# Design review: a minibinder against the Paenibacillus YlzJ-like protein

The target is the YlzJ-like protein from Paenibacillus.

Target sequence: MKKKDIQLALVSSMCQRVHLVSGETYTGKCEINPISDVLEVSTQEGRLTLPYWTIKRFVSFNPRGETNEQTQTFR

Starting binder sequence: SMARTRAMERDFRPEVIAAKAEKRRKGSSLSARQGFINAAHTARNALVKKYQATEKMQEAFPGVVEDVMQ

Here is the predicted structure of the unmutated complex.
Amino acid sequence: MKKKDIQLALVSSMCQRVHLVSGETYTGKCEINPISDVLEVSTQEGRLTLPYWTIKRFVSFNPRGETNEQTQTFR
Amino acid sequence: SMARTRAMERDFRPEVIAAKAEKRRKGSSLSARQGFINAAHTARNALVKKYQATEKMQEAFPGVVEDVMQ
Repeated sequence: MKKKDIQLALVSSMCQRVHLVSGETYTGKCEINPISDVLEVSTQEGRLTLPYWTIKRFVSFNPRGETNEQTQTFR
Repeated sequence: SMARTRAMERDFRPEVIAAKAEKRRKGSSLSARQGFINAAHTARNALVKKYQATEKMQEAFPGVVEDVMQ
């Protein structure tokens, strides 16, 4: 994906299911690295670094309205 | 129904689930997948550099591409 498309996808949620062109998927909090054109994804297994060209699309989810995000915020 | 629920809970215990996940991921840990992704990125960048140099040389100096490709 292009950098602009990735930036737009992350506006609504940093929590994404990332579909790679390889067919692999990774789920977690996404952060853009503005220097090296990579996406960093914090998955349950650890941190993964994905060059933008390896990314096919995102499927966003918002755990804040339904999940432990509120608990973490109010601790 | 409760017996089946208890049996399913036993079969999906964390230790059973972890063993199945480990078997499936034994050759494909996150670190290994990151390694494959990095290797693919390096290979792509090398090809892009060669292609870009070839394109520029063909436009400016037709017939010089062979030197750049080496």

All structures and binding outcomes here are computed predictions, and none has been measured experimentally.

## Helix 2 and the loop that follows it

The first variant is R33W+H41N, both in binder helix 2. In the starting design, Arg33 rests against target Tyr26, while His41 touches target Pro51 and hydrogen-bonds to Trp53. The pair is expected to reduce affinity, and the starting design remains the current lead. The binder can no longer be placed reliably on the target. A bulky indole may fit poorly beside Tyr26, but the two substitutions are not separated here.

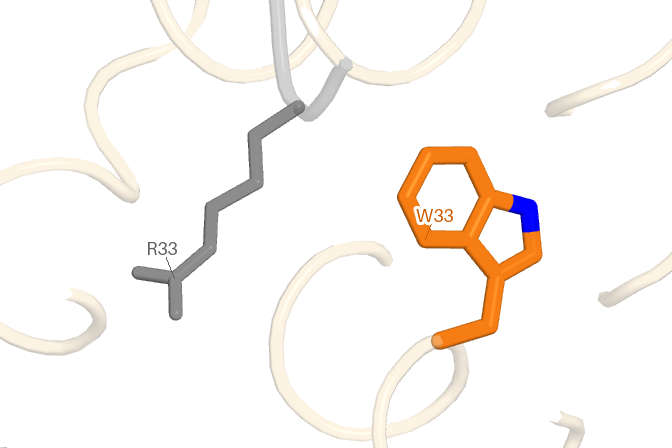
R33W is shown with the old binder overlaid on the new pose, in the close-up scheme of gray for the old side chain, orange for the new and blue for any target residues. These views use one predicted model apiece and draw its polar contacts as dashes; the text goes by what most predictions agree on, which may be fewer bonds.

L30S+R44V alters both ends of the same helical face. Binder Leu30 lies against target Glu45, Gly46 and Leu48, and binder Arg44 against target Trp53. Affinity is expected to fall, so the variant is dropped. No dependable complex emerges. Both replacements are shorter and plausibly cover less of the target, although either could be responsible.

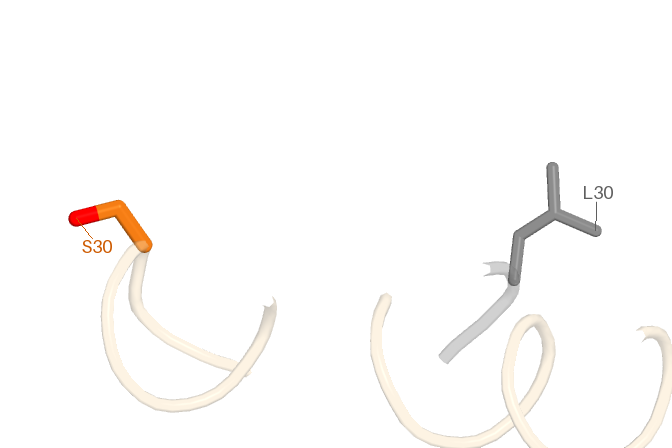
L30S is shown with the old binder laid onto the new pose.

Q52G+E55S changes a binder loop residue and a nearby position in helix 3, neither in steady contact with the target. This variant is expected to enhance affinity and becomes the current lead. The new residues make no steady contact either, but the pose shifts and binder Val65 now meets target Val21. One possible reading is that a more flexible connection lets helix 3 settle against the target.

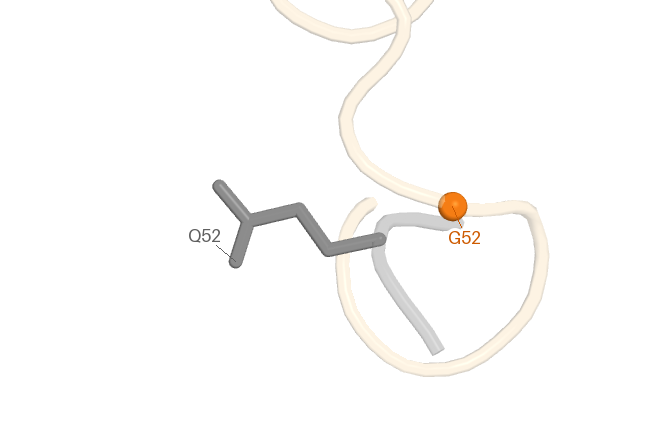
The close-up shows Q52G in the binder loop.

## The face opposite target Tyr26, Leu48 and Trp53

In A18E+R33K, binder Ala18 in helix 1 has no steady partner, whereas Arg33 touches target Tyr26 and, in the current lead, forms a salt bridge with Glu45. A large reduction in affinity is expected, and neither substitution is kept. The binding mode becomes uncertain. Lysine preserves the positive charge, so the cause may be its different shape or an effect of Glu18 on the binder's fold.

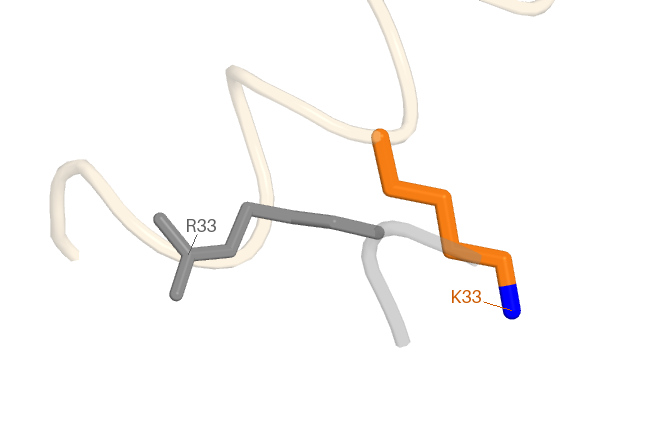
R33K appears with the old binder superimposed on the new pose.

H41N+G63K replaces the histidine that meets target Pro51 and Trp53, along with a helix 3 glycine that lacks steady target contact. Predicted affinity is essentially unchanged, and the current lead stays. Binder Asn41 keeps both the Pro51 contact and the hydrogen bond to Trp53, although binder Val65 loses target Val21. A small amide apparently can do the imidazole's job, which points toward R33W as the trouble in the first variant.

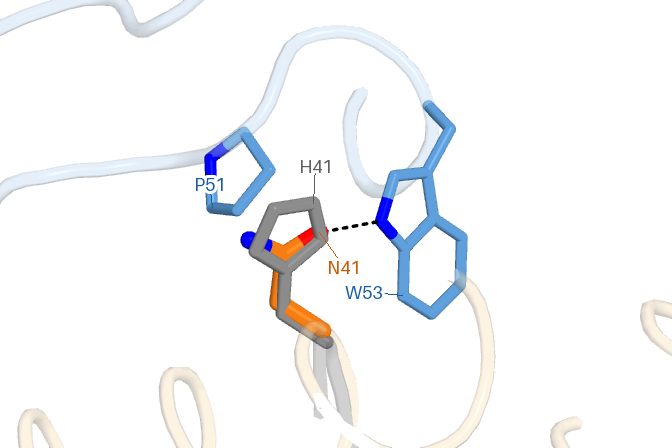
H41N is shown beside target Pro51 and Trp53.

L30A+R44E returns to the leucine against target Glu45, Gly46 and Leu48 and the arginine against target Trp53. The combination is expected to reduce affinity sharply and is discarded. With no trustworthy pose, there are no new contacts to read. Alanine may be too small for the leucine's site, and glutamate may be a poorer neighbor than arginine for an electron-rich indole.

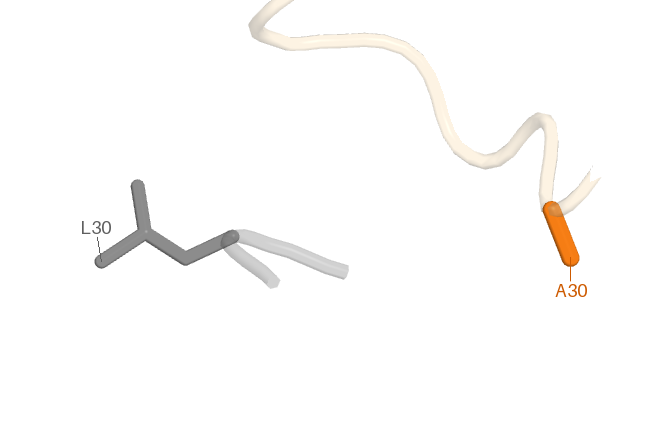
L30A is shown with the old binder overlaid on the new pose.

H41Y+V65A involves two binder helices, with His41 contacting target Pro51 and Trp53, and Val65 contacting target Val21. Expected affinity drops steeply, so the current lead stands. The prediction settles on no convincing arrangement. Tyrosine may be too large where histidine and asparagine both fit, while alanine offers Val21 less nonpolar surface.

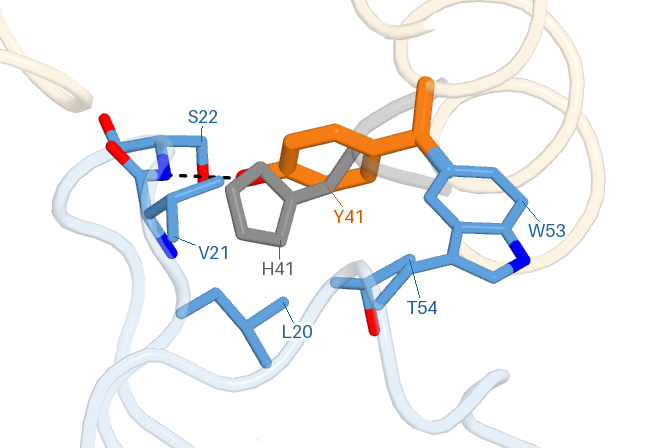
H41Y is drawn with target Leu20, Val21, Ser22, Trp53 and Thr54, the old binder laid onto the new pose.

R33Y+I37N changes the middle of helix 2, where Arg33 meets target Tyr26 and Glu45, and Ile37 sits among target Leu48, Leu50 and Pro51. The variant is expected to reduce affinity greatly and is set aside. Its placement on the target is unreliable. Putting a polar amide on that hydrophobic patch is a likely cost, though the aromatic ring at binder position 33 may contribute.

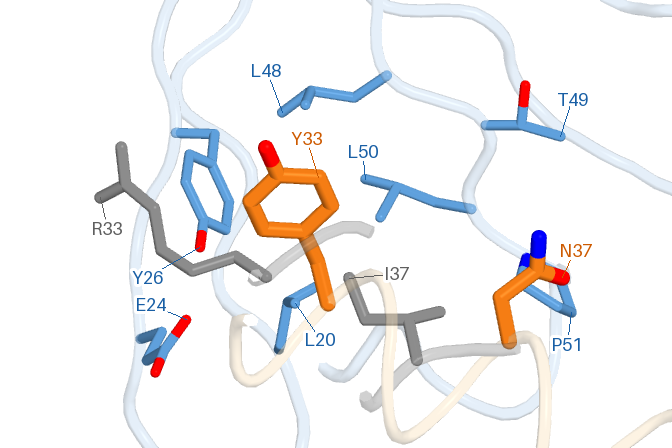
R33Y+I37N is shown with target Leu20, Glu24, Tyr26 and Leu48 through Pro51.

## Helix 1 and the interface margins

K23L+R24K changes adjacent residues in binder helix 1, neither of which steadily touches the target. The pair is expected to enhance affinity substantially and joins Q52G+E55S in the current lead. Leu23 and Lys24 also lack steady target contacts, and the gains appear in helix 3: binder Phe61 meets target Trp53, binder Pro62 meets target Val21, and binder Glu66 forms a salt bridge with target Lys56. The effect therefore seems indirect, perhaps through better packing among the binder's helices, and cannot be assigned to either substitution alone.

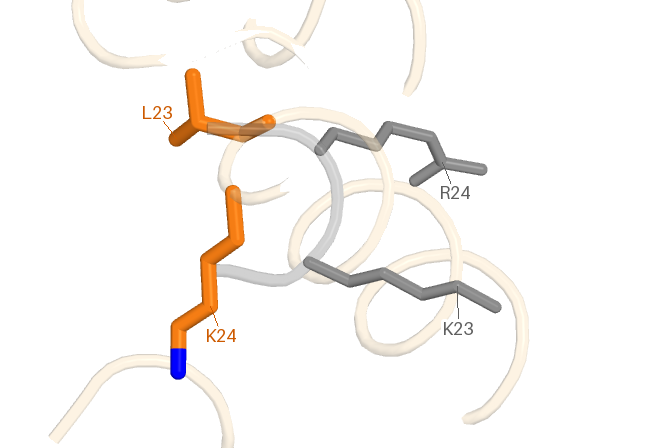
K23L+R24K is shown with the old binder superimposed on the new pose.

F36R+F61W replaces two binder phenylalanines: Phe36 in helix 2 only grazes target Ser22, and Phe61 in helix 3 leans on target Trp53. A large loss of affinity is expected, and the variant is not retained. Arg36 gains a salt bridge with target Glu24 and Trp61 still contacts Trp53, but binder Pro62 loses its contact with that target residue. The larger ring may crowd the site, or Phe36 may support the fold in a way that a new charge pair cannot replace.

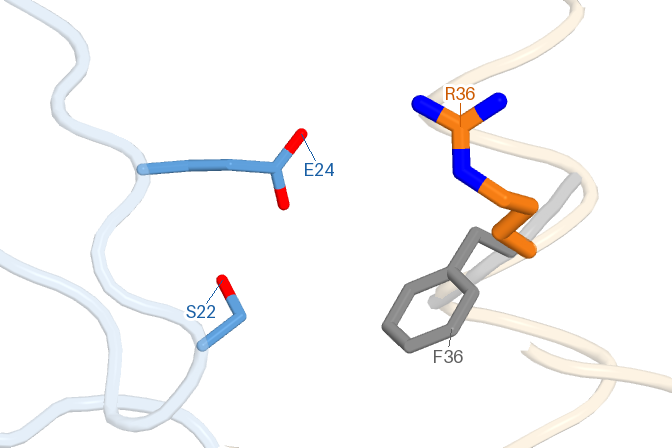
F36R is shown near target Ser22 and Glu24.

## The Glu45 end of the target site and the Val21 flank

L30D+Q34H affects binder Leu30, against target Glu45, Gly46 and Leu48, and binder Gln34, which touches target Leu48 and Thr49 and hydrogen-bonds to the Thr49 backbone. Together they are expected to reduce affinity severely, leaving the current lead in place. No credible binding pose results. Aspartate may be repelled by Glu45, and histidine may not reproduce glutamine's backbone hydrogen bond.

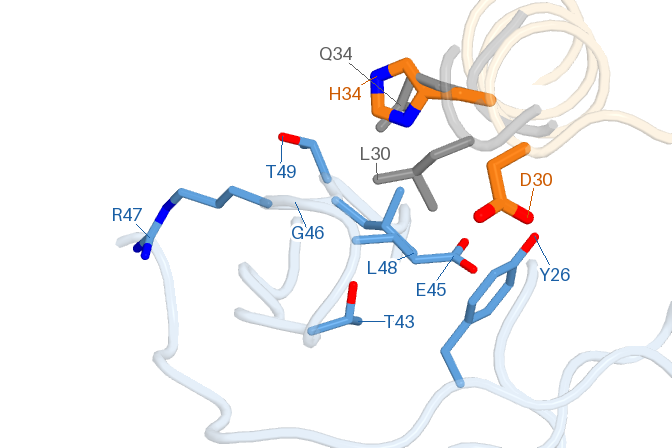
L30D+Q34H is drawn with target Tyr26, Thr43 and Glu45 through Thr49.

L30E+R33A exchanges the same leucine together with binder Arg33, the partner of target Tyr26 and Glu45. The expected result is much lower affinity, and neither substitution is carried forward. The complex is again poorly defined. Adding a negative charge while removing a positive one near Glu45 is plausibly unfavorable, as is giving up the leucine's nonpolar surface.

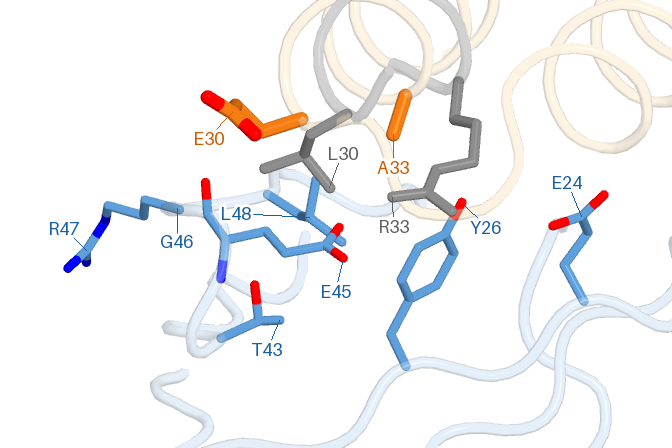
L30E+R33A is shown with target Glu24, Tyr26, Thr43 and Glu45 through Leu48.

R33V+E66Q replaces two charged binder residues. Arg33 pairs with target Glu45 and touches Tyr26, while Glu66 pairs with target Lys56 and touches Val21. Affinity is expected to stay about the same, and the current lead is kept. Both salt bridges disappear, but Val33 lies against target Glu24 and Tyr26, and Gln66 still meets Val21. Binder Leu30, Phe36 and Ile37 gain contacts with target Tyr26, Ser22 and Thr54, respectively. Either the salt bridges contribute little or the added packing offsets their loss.

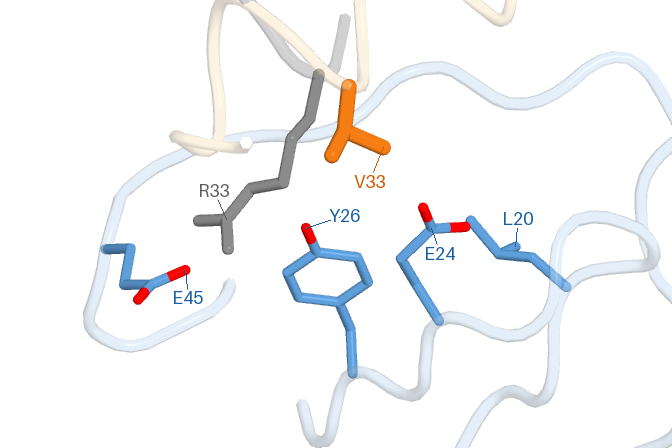
R33V is shown among target Leu20, Glu24, Tyr26 and Glu45.

In L30M+E66P, the outgoing leucine covers target Glu45, Gly46 and Leu48, and the outgoing glutamate engages target Val21 and Lys56. This variant is expected to reduce affinity by a wide margin and is dropped. Met30 keeps the leucine's partners and adds target Tyr26, and binder His41 gains packing against target Trp53. In helix 3, however, Pro66 only brushes Val21, while Phe61, Pro62 and Val65 lose target Trp53, Val21 and Ser22, respectively. Proline lacks a backbone amide hydrogen, so a distorted helix 3 is the likelier explanation, though methionine is not tested alone.

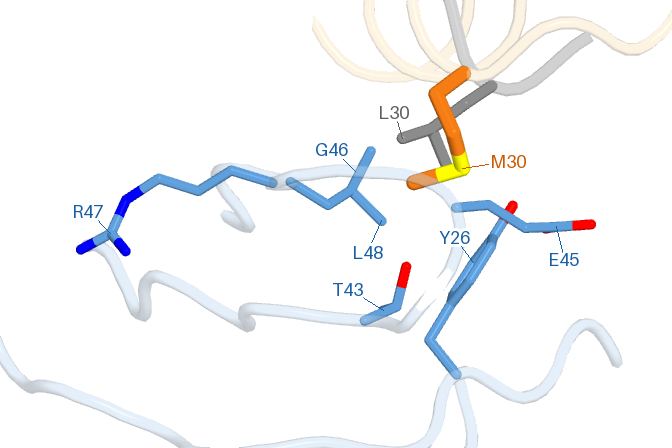
L30M is drawn with target Tyr26, Thr43 and Glu45 through Leu48.

## The surface around target Pro51 and Trp53

F12Y+I37M changes binder Phe12 in helix 1, which lightly touches target Trp53, and binder Ile37, now seated against target Leu20, Leu50 and Pro51. Predicted affinity is far lower, so the current lead holds. Tyr12 has no steady target contact, and Met37 retains only Leu50. Branched isoleucine probably fills this patch better than flexible methionine, although a cost from the tyrosine cannot be excluded.

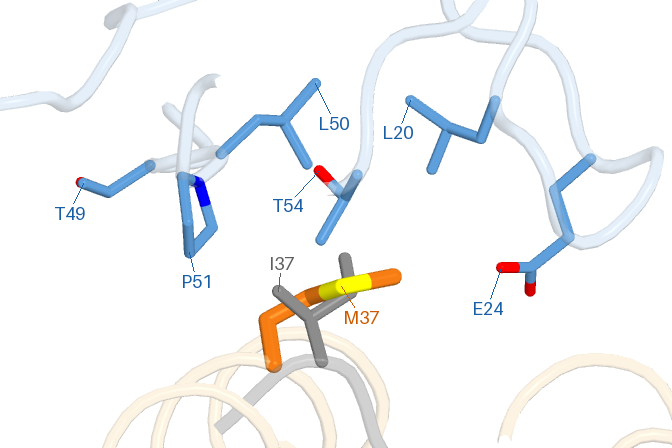
I37M is shown with target Leu20, Glu24, Thr49, Leu50, Pro51 and Thr54.

P14A+H41N replaces a helix 1 proline without steady target contact and the histidine beside target Pro51 and Trp53. No appreciable change in affinity is expected, and the variant is not adopted. Asn41 again preserves the packing and the hydrogen bond, and binder Phe12 now rests on Trp53. This supports the inference that a compact polar side chain is enough at position 41.

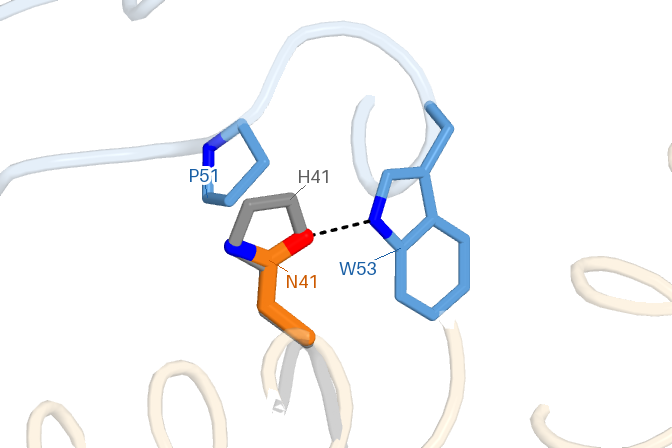
H41N appears next to target Pro51 and Trp53.

## The whole interface

The best design overall carries K23L+R24K+Q52G+E55S, which is expected to enhance affinity greatly over the start, and its interface is predicted with confidence.

Final binder sequence: SMARTRAMERDFRPEVIAAKAELKRKGSSLSARQGFINAAHTARNALVKKYGATSKMQEAFPGVVEDVMQ

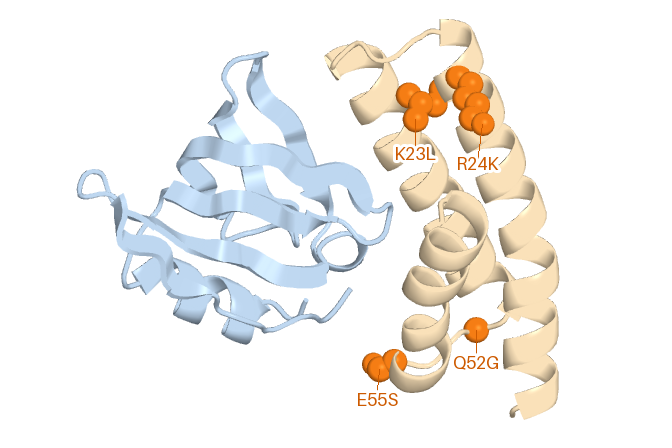
The final complex is shown with the target in pale blue, the binder in pale orange and the side chains that differ from the start as orange spheres.

The predictions favor a binder whose helix 2 lays nonpolar side chains along the target's strands, with leucine at position 30 against target Glu45, Gly46 and Leu48, and isoleucine at 37 against target Leu20, Leu50 and Pro51. Between them, binder Gln34 hydrogen-bonds to the backbone of target Thr49. Binder position 41 suits histidine or asparagine, either of which hydrogen-bonds to target Trp53. Position 33 can cover target Tyr26 with arginine or, at least alongside E66Q, with valine.

They also favor surrounding target Trp53 with binder Ala40, Arg44, Phe61, Pro62 and Val65, while helix 3 covers target Val21 and Ser22 through Pro62, Val65, Glu66 and Met69. Close fit appears to matter more than salt bridges. None of the retained substitutions steadily touches the target, which suggests that residues positioning the helices deserve as much attention as the contacts.

Because every substitution comes in a pair, the cautions are provisional. The predictions disfavor small or acidic residues at binder position 30, large aromatics at 33 or 41, asparagine or methionine at 37, valine or glutamate at 44, the F36R+F61W combination, and proline at 66.